# A nanobody against a helical face of acylphosphatase

A helix is an awkward surface to grip: its backbone hydrogen bonds are mostly satisfied internally, and its side chains can place charge right beside hydrocarbon. A binder must cover the nonpolar groups while finding partners for the polar ones. Here a nanobody (VHH) faced that problem on an acylphosphatase from an unclassified Lactobacillus. All structures and binding effects described were inferred by computation, not observed in experiments.

Target sequence: METEKLLFSGRVQGVGFRYSCKIFADEIGLTGTIHNDSNGNVTAIVQGSQNLINKFTSELPNKISPWARIAKVERTKILDNPVYHDFRII

Starting nanobody: QVQLAESGGGLVQPGGSLRLSCSASGGNFRVFTMGWYRQAPGKQRELVASIGPGDSTDTNYADSVKGRFTISRDNVEKRVYLEMNNLKPEDTAVYYCNAKGIFSDYWGQGTQVTVSS

Predicted structure:
């Protein structure tokens, strides 16, 4: 069980990005949260196996709308985190 | 990832009954449309029955099985079932469990059903 913070930059707000992330996370069994940042980025906390987190980040560009664009994903491992039981947009 | 495992197949006489079961692990079971498909030798895989996500009561059945087969799901135990009654030789096939999402399409390995006297 791993927990990572994912910081998404690009055209990621107002383009259905968080919704696509929630659908994909739910379907593969990844838990956590996702929210818009005030600076136009999107921050996700994702919890699951390393393989699931890798699948999420690598395949997500193929699942988002054509109006969304991920320019950069910054990944940070989180220690001492709560257990997430679902994936929520907050 | 979702993994699906079918059970309950076997040999049965015409007019008999079988109950197929499919267990799911991984993923959020409730978000998937669950289905049963079948494939007889030399034929294309065909939809037998499907049931909508979550607590949906929306079901669909192939015309050839209406009134004889019933699909159901248990969201707590993450299982889907196919009750098959009044079985006919033409129901002979490998039966596959399917979980279909917006981005995903998962399949089990199949269970053989053979209807023969």
């Amino acid at each position: 069980m791993e927990t990572e913070k994912l910081l998404f930059s690009g055209r990621v707000q107002g383009v259905g990005f968080r919704y696509s992330c929630k659908i994909f996370a739910d379907e593969i069994g990844l838990t956590g949260t996702i929210h818009n940042d005030s600076n136009g980025n999107v921050t996700a906390i994702v919890q699951g196996s390393q393989n699931l987190i890798n699948k999420f980040t690598s395949e997500l560009p193929n699942k988002i709308s054509p109006w969304a664009r991920i320019a950069k994903v910054e990944r940070t491992k989180i220690l001492d985190n709560p257990v997430y039981h679902d994936f929520r947009i907050i | 990832q979702v993994q699906l495992a079918e059970s309950g197949g076997g040999l049965v006489q015409p007019g008999g009954s079988l109950r197929l079961s499919c267990s799911a692990s991984g993923g959020n079971f409730r978000v998937f449309t669950m289905g049963w498909y079948r494939q007889a030798p030399g034929k294309q895989r065909e939809l037998v029955a499907s049931i909508g996500p979550g607590d949906s009561t929306d079901t669909n059945y192939a015309d050839s099985v209406k009134g004889r087969f019933t699909i159901s799901r248990d969201n707590v135990e993450k299982r889907v079932y196919l009750e098959m009654n009044n079985l006919k030789p033409e129901d002979t096939a490998v039966y596959y469990c399917n979980a279909k999402g917006i981005f995903s399409d998962y399949w089990g390995q199949g269970t053989q059903v053979t209807v023969s006297s």

Numbering runs sequentially along each chain, without an antibody scheme. Every substitution was made in the nanobody, and each candidate was built on and compared with the running best, initially the starting design.

## The CDR1 and CDR3 contacts

The first candidate combined N28Q in CDR1 with G101A in CDR3. N28 had lain against the target's D26, sharing a backbone hydrogen bond, while G101 only grazed the target's E27. Predicted affinity fell sharply. No reliable binding pose emerged, perhaps because even a methyl group crowded the loop at position 101.

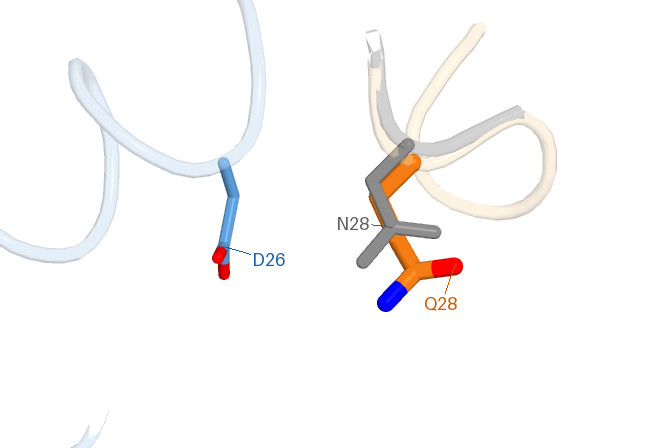
N28Q beside the target's D26, with the old side chain gray, the new one orange and target residues blue, as in all close-ups. These views use one predicted model apiece and draw its polar contacts as dashes; some don't hold up in repeat predictions, and the text doesn't count them.

Next came F32Y and S104Y. F32 in CDR1 had rested on the target's E27, to which S104 in CDR3 hydrogen-bonded through both backbone and side chain. Predicted affinity fell. Y32 bonded to the E27 backbone, and Y104 spread over the target's F24, E27, K55 and K63 and bonded to E59. However, position 104 lost its bonds to E27, suggesting that broader contact did not repay their loss.

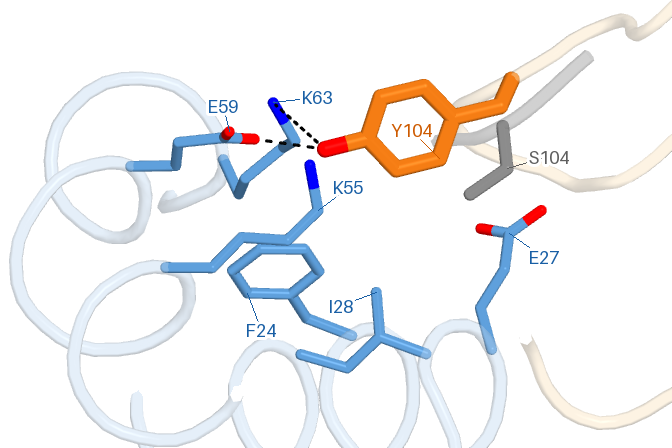
S104Y among the target's F24, E27, K55, E59 and K63.

F103L and S104N altered neighbouring CDR3 residues. F103 had covered the target's I23, F24 and K63 and, like S104, offered a backbone hydrogen bond to E27. The result was a steep fall in predicted affinity. With no dependable pose, neither substitution could be singled out.

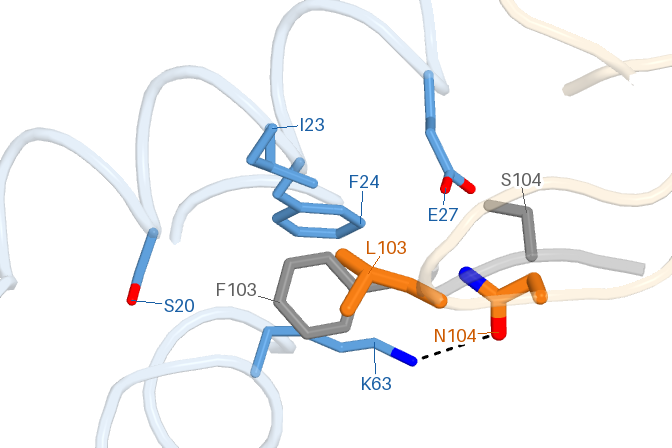
F103L and S104N near the target's I23, F24, E27 and K63.

N28K was paired with D58N. N28 had touched the target's D26, whereas D58 in CDR2 had no lasting contact. Predicted affinity rose, and both substitutions entered the running best. K28 kept the D26 contacts despite approaching the target's similarly charged K22. The binder's S104 now also leaned on E27, and its Y106 bonded to the E27 backbone. Both substitutions made the nanobody more positive, which may have suited this acidic patch.

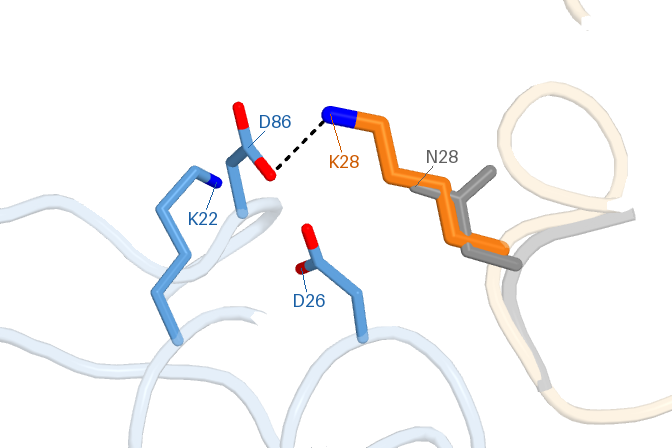
N28K near the target's K22, D26 and D86.

V31Y and F103L followed. V31 in CDR1 had brushed the target's D26 and E27, and F103 had covered I23, F24 and K63. Predicted affinity dropped heavily. The model could not place the binder with confidence; a bulky tyrosine may have been hard to fit beside the helix.

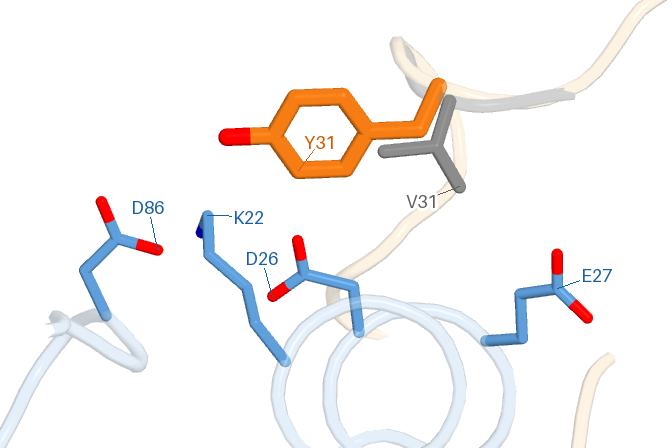
V31Y laid onto the earlier design's pose, near the target's D26 and E27.

In another candidate, F103L accompanied I102L. I102 had rested on the target's I23 and, like its aromatic neighbour, bonded to E27 through its backbone. Predicted affinity fell. Both leucines kept the old contacts, and L103 added a backbone bond to the target's K63, but the binder's Y106 lost its bond to E27. Leucine at 103 could therefore support a pose, though it possibly filled the site less well than a ring.

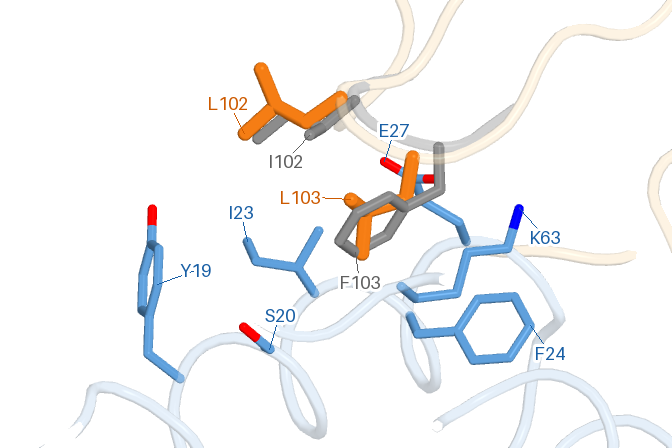
F103L and I102L against the target's I23, F24, E27 and K63.

I102R and S104K put positive charges into CDR3, where I102 had touched the target's I23 and S104 had hydrogen-bonded to E27. Predicted affinity declined. R102 preserved the isoleucine's contacts, but K104 kept only the backbone bond, and the framework residue Q1 lost a backbone bond with the target's I28. Neither new side chain formed a salt bridge, so proximity to a glutamate was apparently not enough.

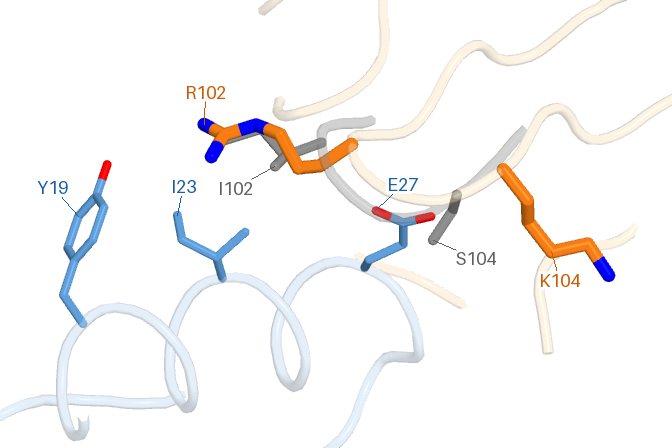
I102R and S104K near the target's Y19, I23 and E27.

## CDR1 at the end of the helix

G27N and F32H both lay in CDR1. G27 had skimmed the target from D26 to G29, where the helix gives way to a loop, and F32 had rested on E27. Predicted affinity fell a long way, and no credible pose remained. Glycine permits close approach and unusual backbone angles, either of which might have mattered here.

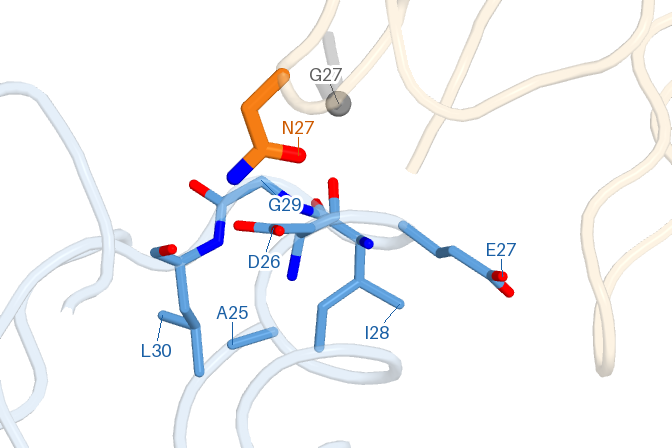
G27N laid onto the earlier design's pose, beside the target's D26, E27, I28 and G29.

V31I and F32Q changed the valine that brushed the target's D26 and E27 and the ring that lay on E27. There was a large fall in predicted affinity. The pose became uncertain, possibly because glutamine could not cover the glutamate's hydrocarbon stem as phenylalanine had.

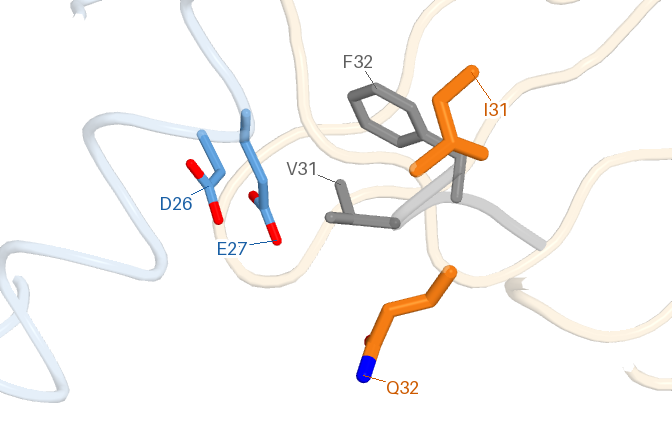
F32Q and V31I laid onto the earlier design's pose, near the target's D26 and E27.

## The loops flanking the target's E27

I102H and S104T replaced the isoleucine on the target's I23 and the serine bonded to E27. Predicted affinity rose, making this candidate the running best. H102 and T104 reproduced their predecessors' contacts, which left the gain unexplained. Threonine's extra methyl group may have improved the fit while preserving the hydroxyl.

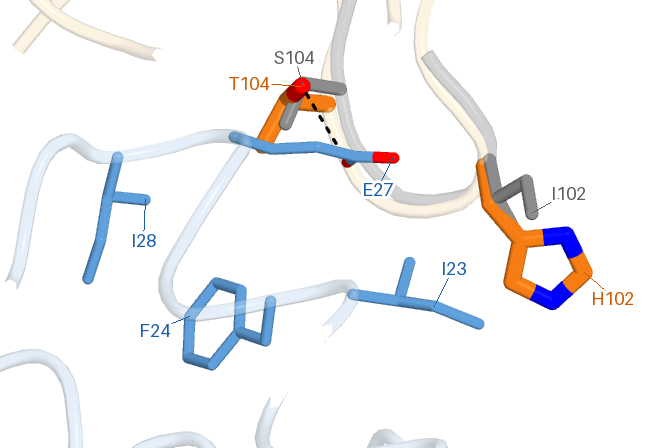
S104T and I102H beside the target's I23, F24, E27 and I28.

G27P came with Y106R. G27 had skimmed the end of the target helix, and Y106 in CDR3 had bonded to the backbone of the target's E27. Predicted affinity fell steeply. P27 touched the target's G29, while R106 found no steady partner. The binder's K28 gained a salt bridge to D26, but K28 and Q1 both lost their backbone bonds with the target, suggesting that rigid proline had disturbed the pairing of the chains.

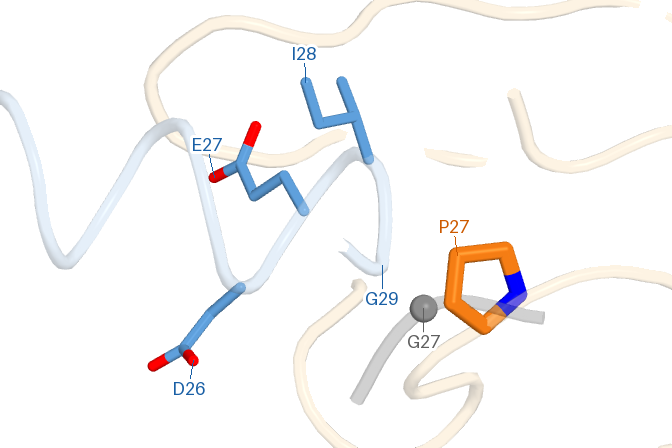
G27P beside the target's D26, E27, I28 and G29.

G27Q and G101Q gave side chains to the glycines that had lightly touched the target at and around E27. A large drop in predicted affinity followed. No trustworthy pose was found, consistent with limited room or a need for glycine's flexibility in one or both loops.

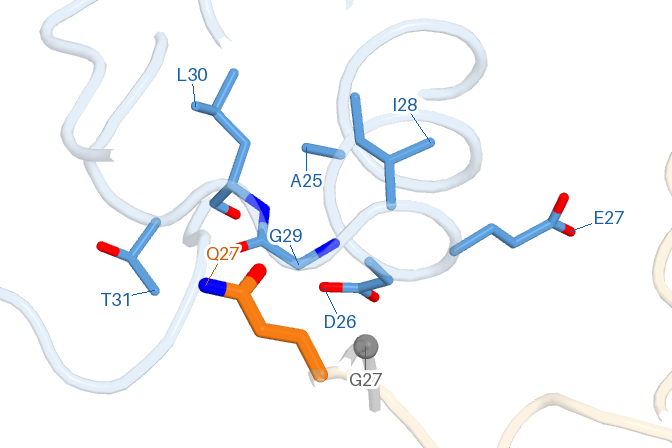
G27Q laid onto the earlier design's pose, near the target's D26, E27, I28 and G29.

## CDR3 over the target's I23 and F24

F103V and T104I introduced branched aliphatic side chains. In the running best, F103 had spanned the target's S20, I23, F24 and K63, and T104 had lain against E27 and bonded to it. Predicted affinity fell markedly. V103 no longer reached S20 or I23, while I104 touched F24 and gave up the side-chain bond to E27. Valine was probably too short to cover the patch.

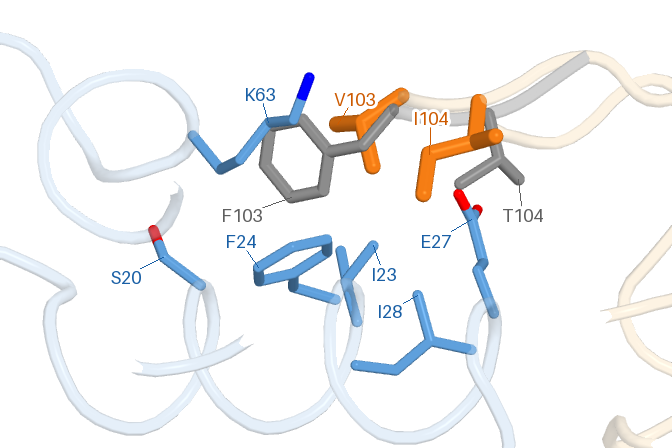
F103V and T104I near the target's S20, I23, F24, E27 and K63.

F103Y and T104R enlarged the same residues, the ring on the target's hydrophobic patch and the threonine on E27. Predicted affinity went down. Y103 kept most of the ring's contacts but lost S20, and R104 scarcely reached E27, forfeiting even the backbone bond. As with lysine, a long cation seemed poorly placed at 104.

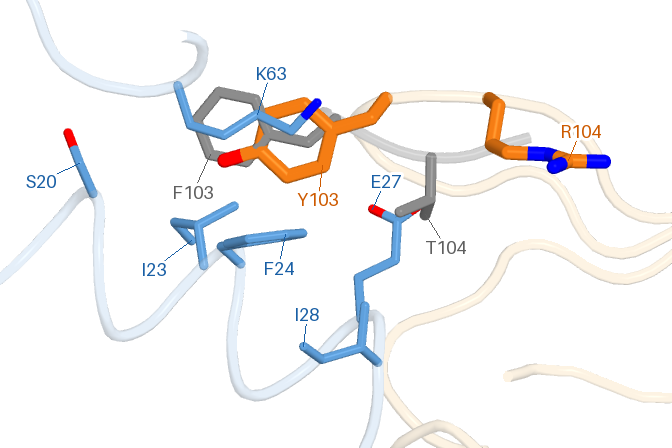
F103Y and T104R near the target's S20, I23, F24, E27 and K63.

G101N and T104S changed the glycine that grazed the target's E27 and the threonine bonded to it. Predicted affinity fell greatly, leaving no convincing pose. Serine had supported a pose at 104 earlier, so the loss of glycine was the likelier cause.

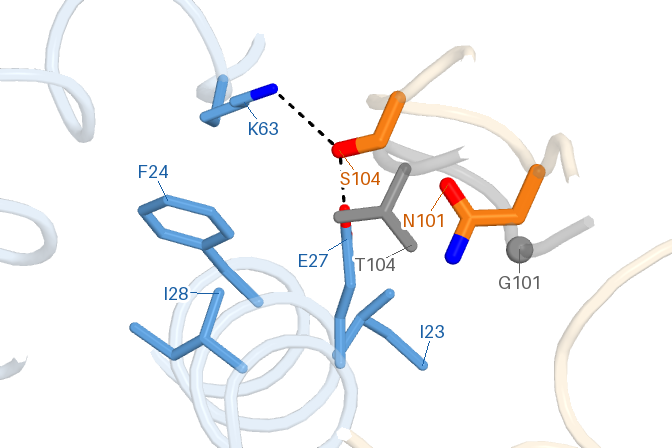
T104S and G101N near the target's I23, F24 and E27.

H102M and F103Y altered the histidine on the target's I23 and the ring spanning S20, I23, F24 and K63. Predicted affinity fell. M102 retained the histidine's contacts, and Y103 added hydrogen bonds to the target's S20 and the backbone of K63. The contacts did not explain the decline, although stripping water from a hydroxyl can cost more than its new bonds return.

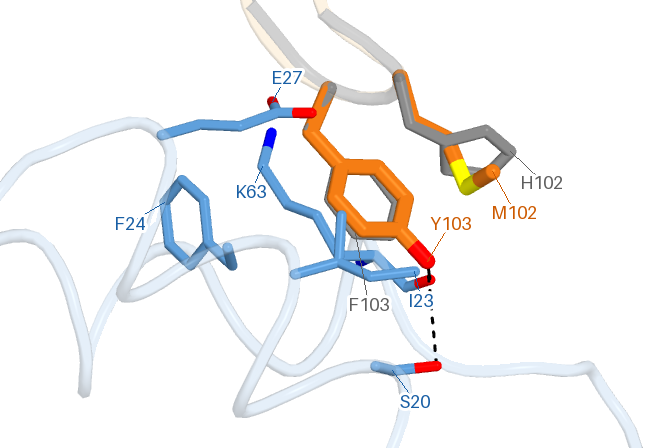
F103Y and H102M against the target's S20, I23, F24, E27 and K63.

F103Y was also combined with F32L, changing the ring over the target's hydrophobic patch together with the ring on E27. Predicted affinity plunged. The binder could no longer be placed reliably. Since other Y103 candidates had held a pose, losing the aromatic group at 32 was the more probable cause.

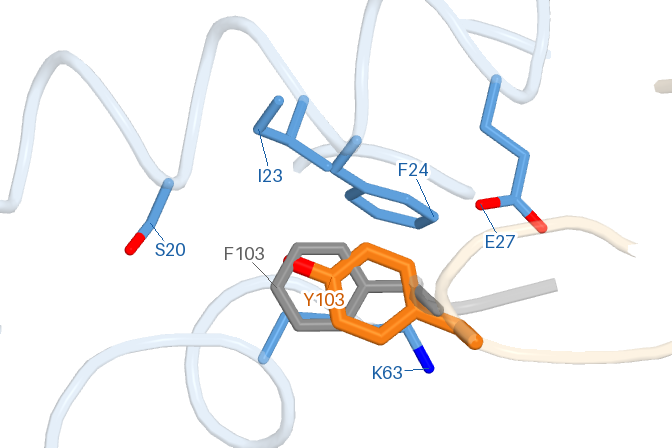
F103Y near the target's S20, I23, F24, E27 and K63.

T104L and D105N were made together in CDR3. T104 had touched the target's E27 and bonded to it through backbone and hydroxyl; D105 had no stable contact. Predicted affinity rose, and both were carried forward. L104 kept the backbone bond and settled on the target's F24, the binder's V31 rested on D26, and N105 still had no steady partner. Hydrophobic contact may have repaid the lost hydroxyl, or removing a negative charge may have helped. Isoleucine had also reached F24 in a poor candidate, but alongside F103V.

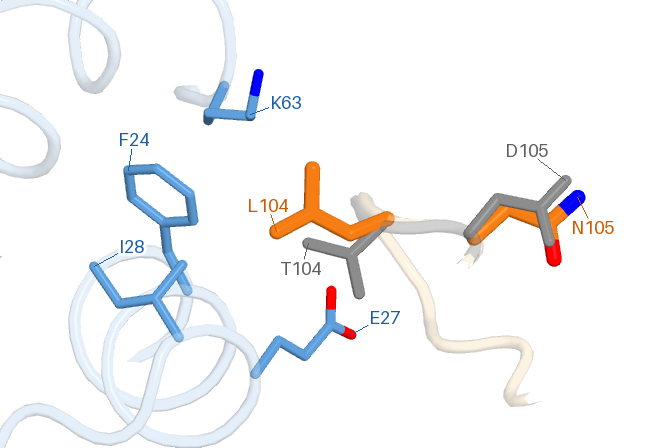
T104L and D105N near the target's F24, E27, I28 and K63.

L104E and Y106D placed acids where L104 had touched the target's F24 and both residues had hydrogen-bonded with E27. Predicted affinity fell sharply. No secure pose survived, plausibly because the new carboxylates repelled E27 and the hydrophobic contact was gone.

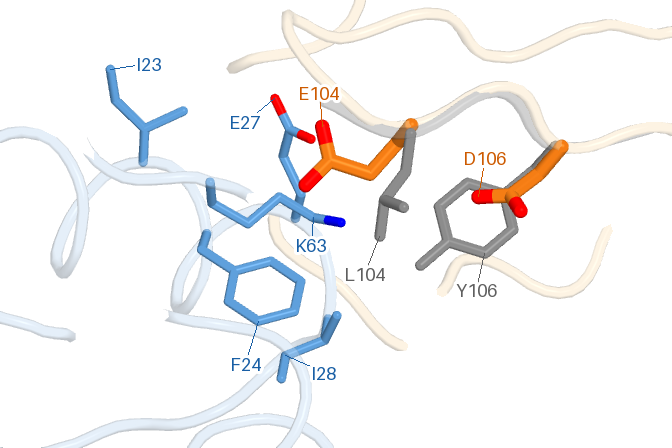
L104E and Y106D laid onto the earlier design's pose, near the target's F24, E27 and K63.

## The assembled interface

The best design overall carried N28K, D58N, I102H, S104L and D105N. Its predicted affinity was far above that of the start, and its interface was modelled with confidence.

Final nanobody: QVQLAESGGGLVQPGGSLRLSCSASGGKFRVFTMGWYRQAPGKQRELVASIGPGDSTNTNYADSVKGRFTISRDNVEKRVYLEMNNLKPEDTAVYYCNAKGHFLNYWGQGTQVTVSS

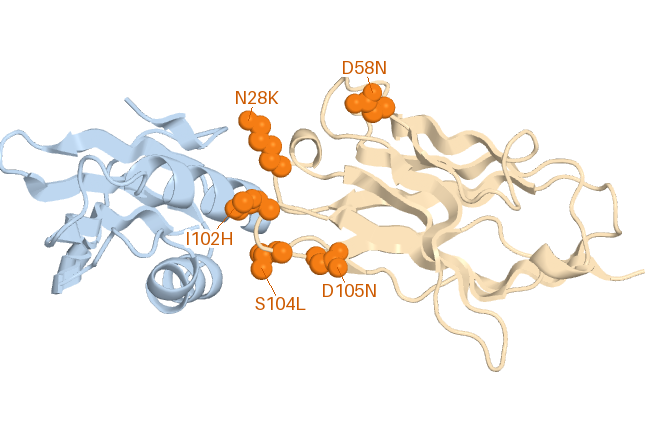
The whole final complex, with the target pale blue, the binder pale orange and side chains that differ from the start as orange spheres.

## What this surface asks of a binder

The predictions favored an interface organized around the target's E27. The backbone of binder residues 102 to 104 hydrogen-bonded to it, F32 lay against it, and Y106 bonded to its backbone. At the end of the helix, the binder's K28 and Q1 paired backbone to backbone with the target's D26 and I28.

The favored side chains were phenylalanine at binder positions 32 and 103, the latter covering the target's S20, I23, F24 and K63, with histidine at 102 against I23 and leucine at 104 against F24. Serine or threonine at 104 offered a hydrogen bond to E27 instead. Lysine at 28 and neutral residues at 58 and 105 accompanied predicted gains, as did the histidine and leucine, but substitutions always came in pairs, so individual credit remained uncertain.

The predictions weighed against replacing the binder's G27, G101, F32 or F103, enlarging V31, or putting charged side chains at 104 and 106. Added hydrogen bonds or a salt bridge did not by themselves raise predicted affinity; the favored designs kept the backbone pairing intact and the hydrophobic patch covered.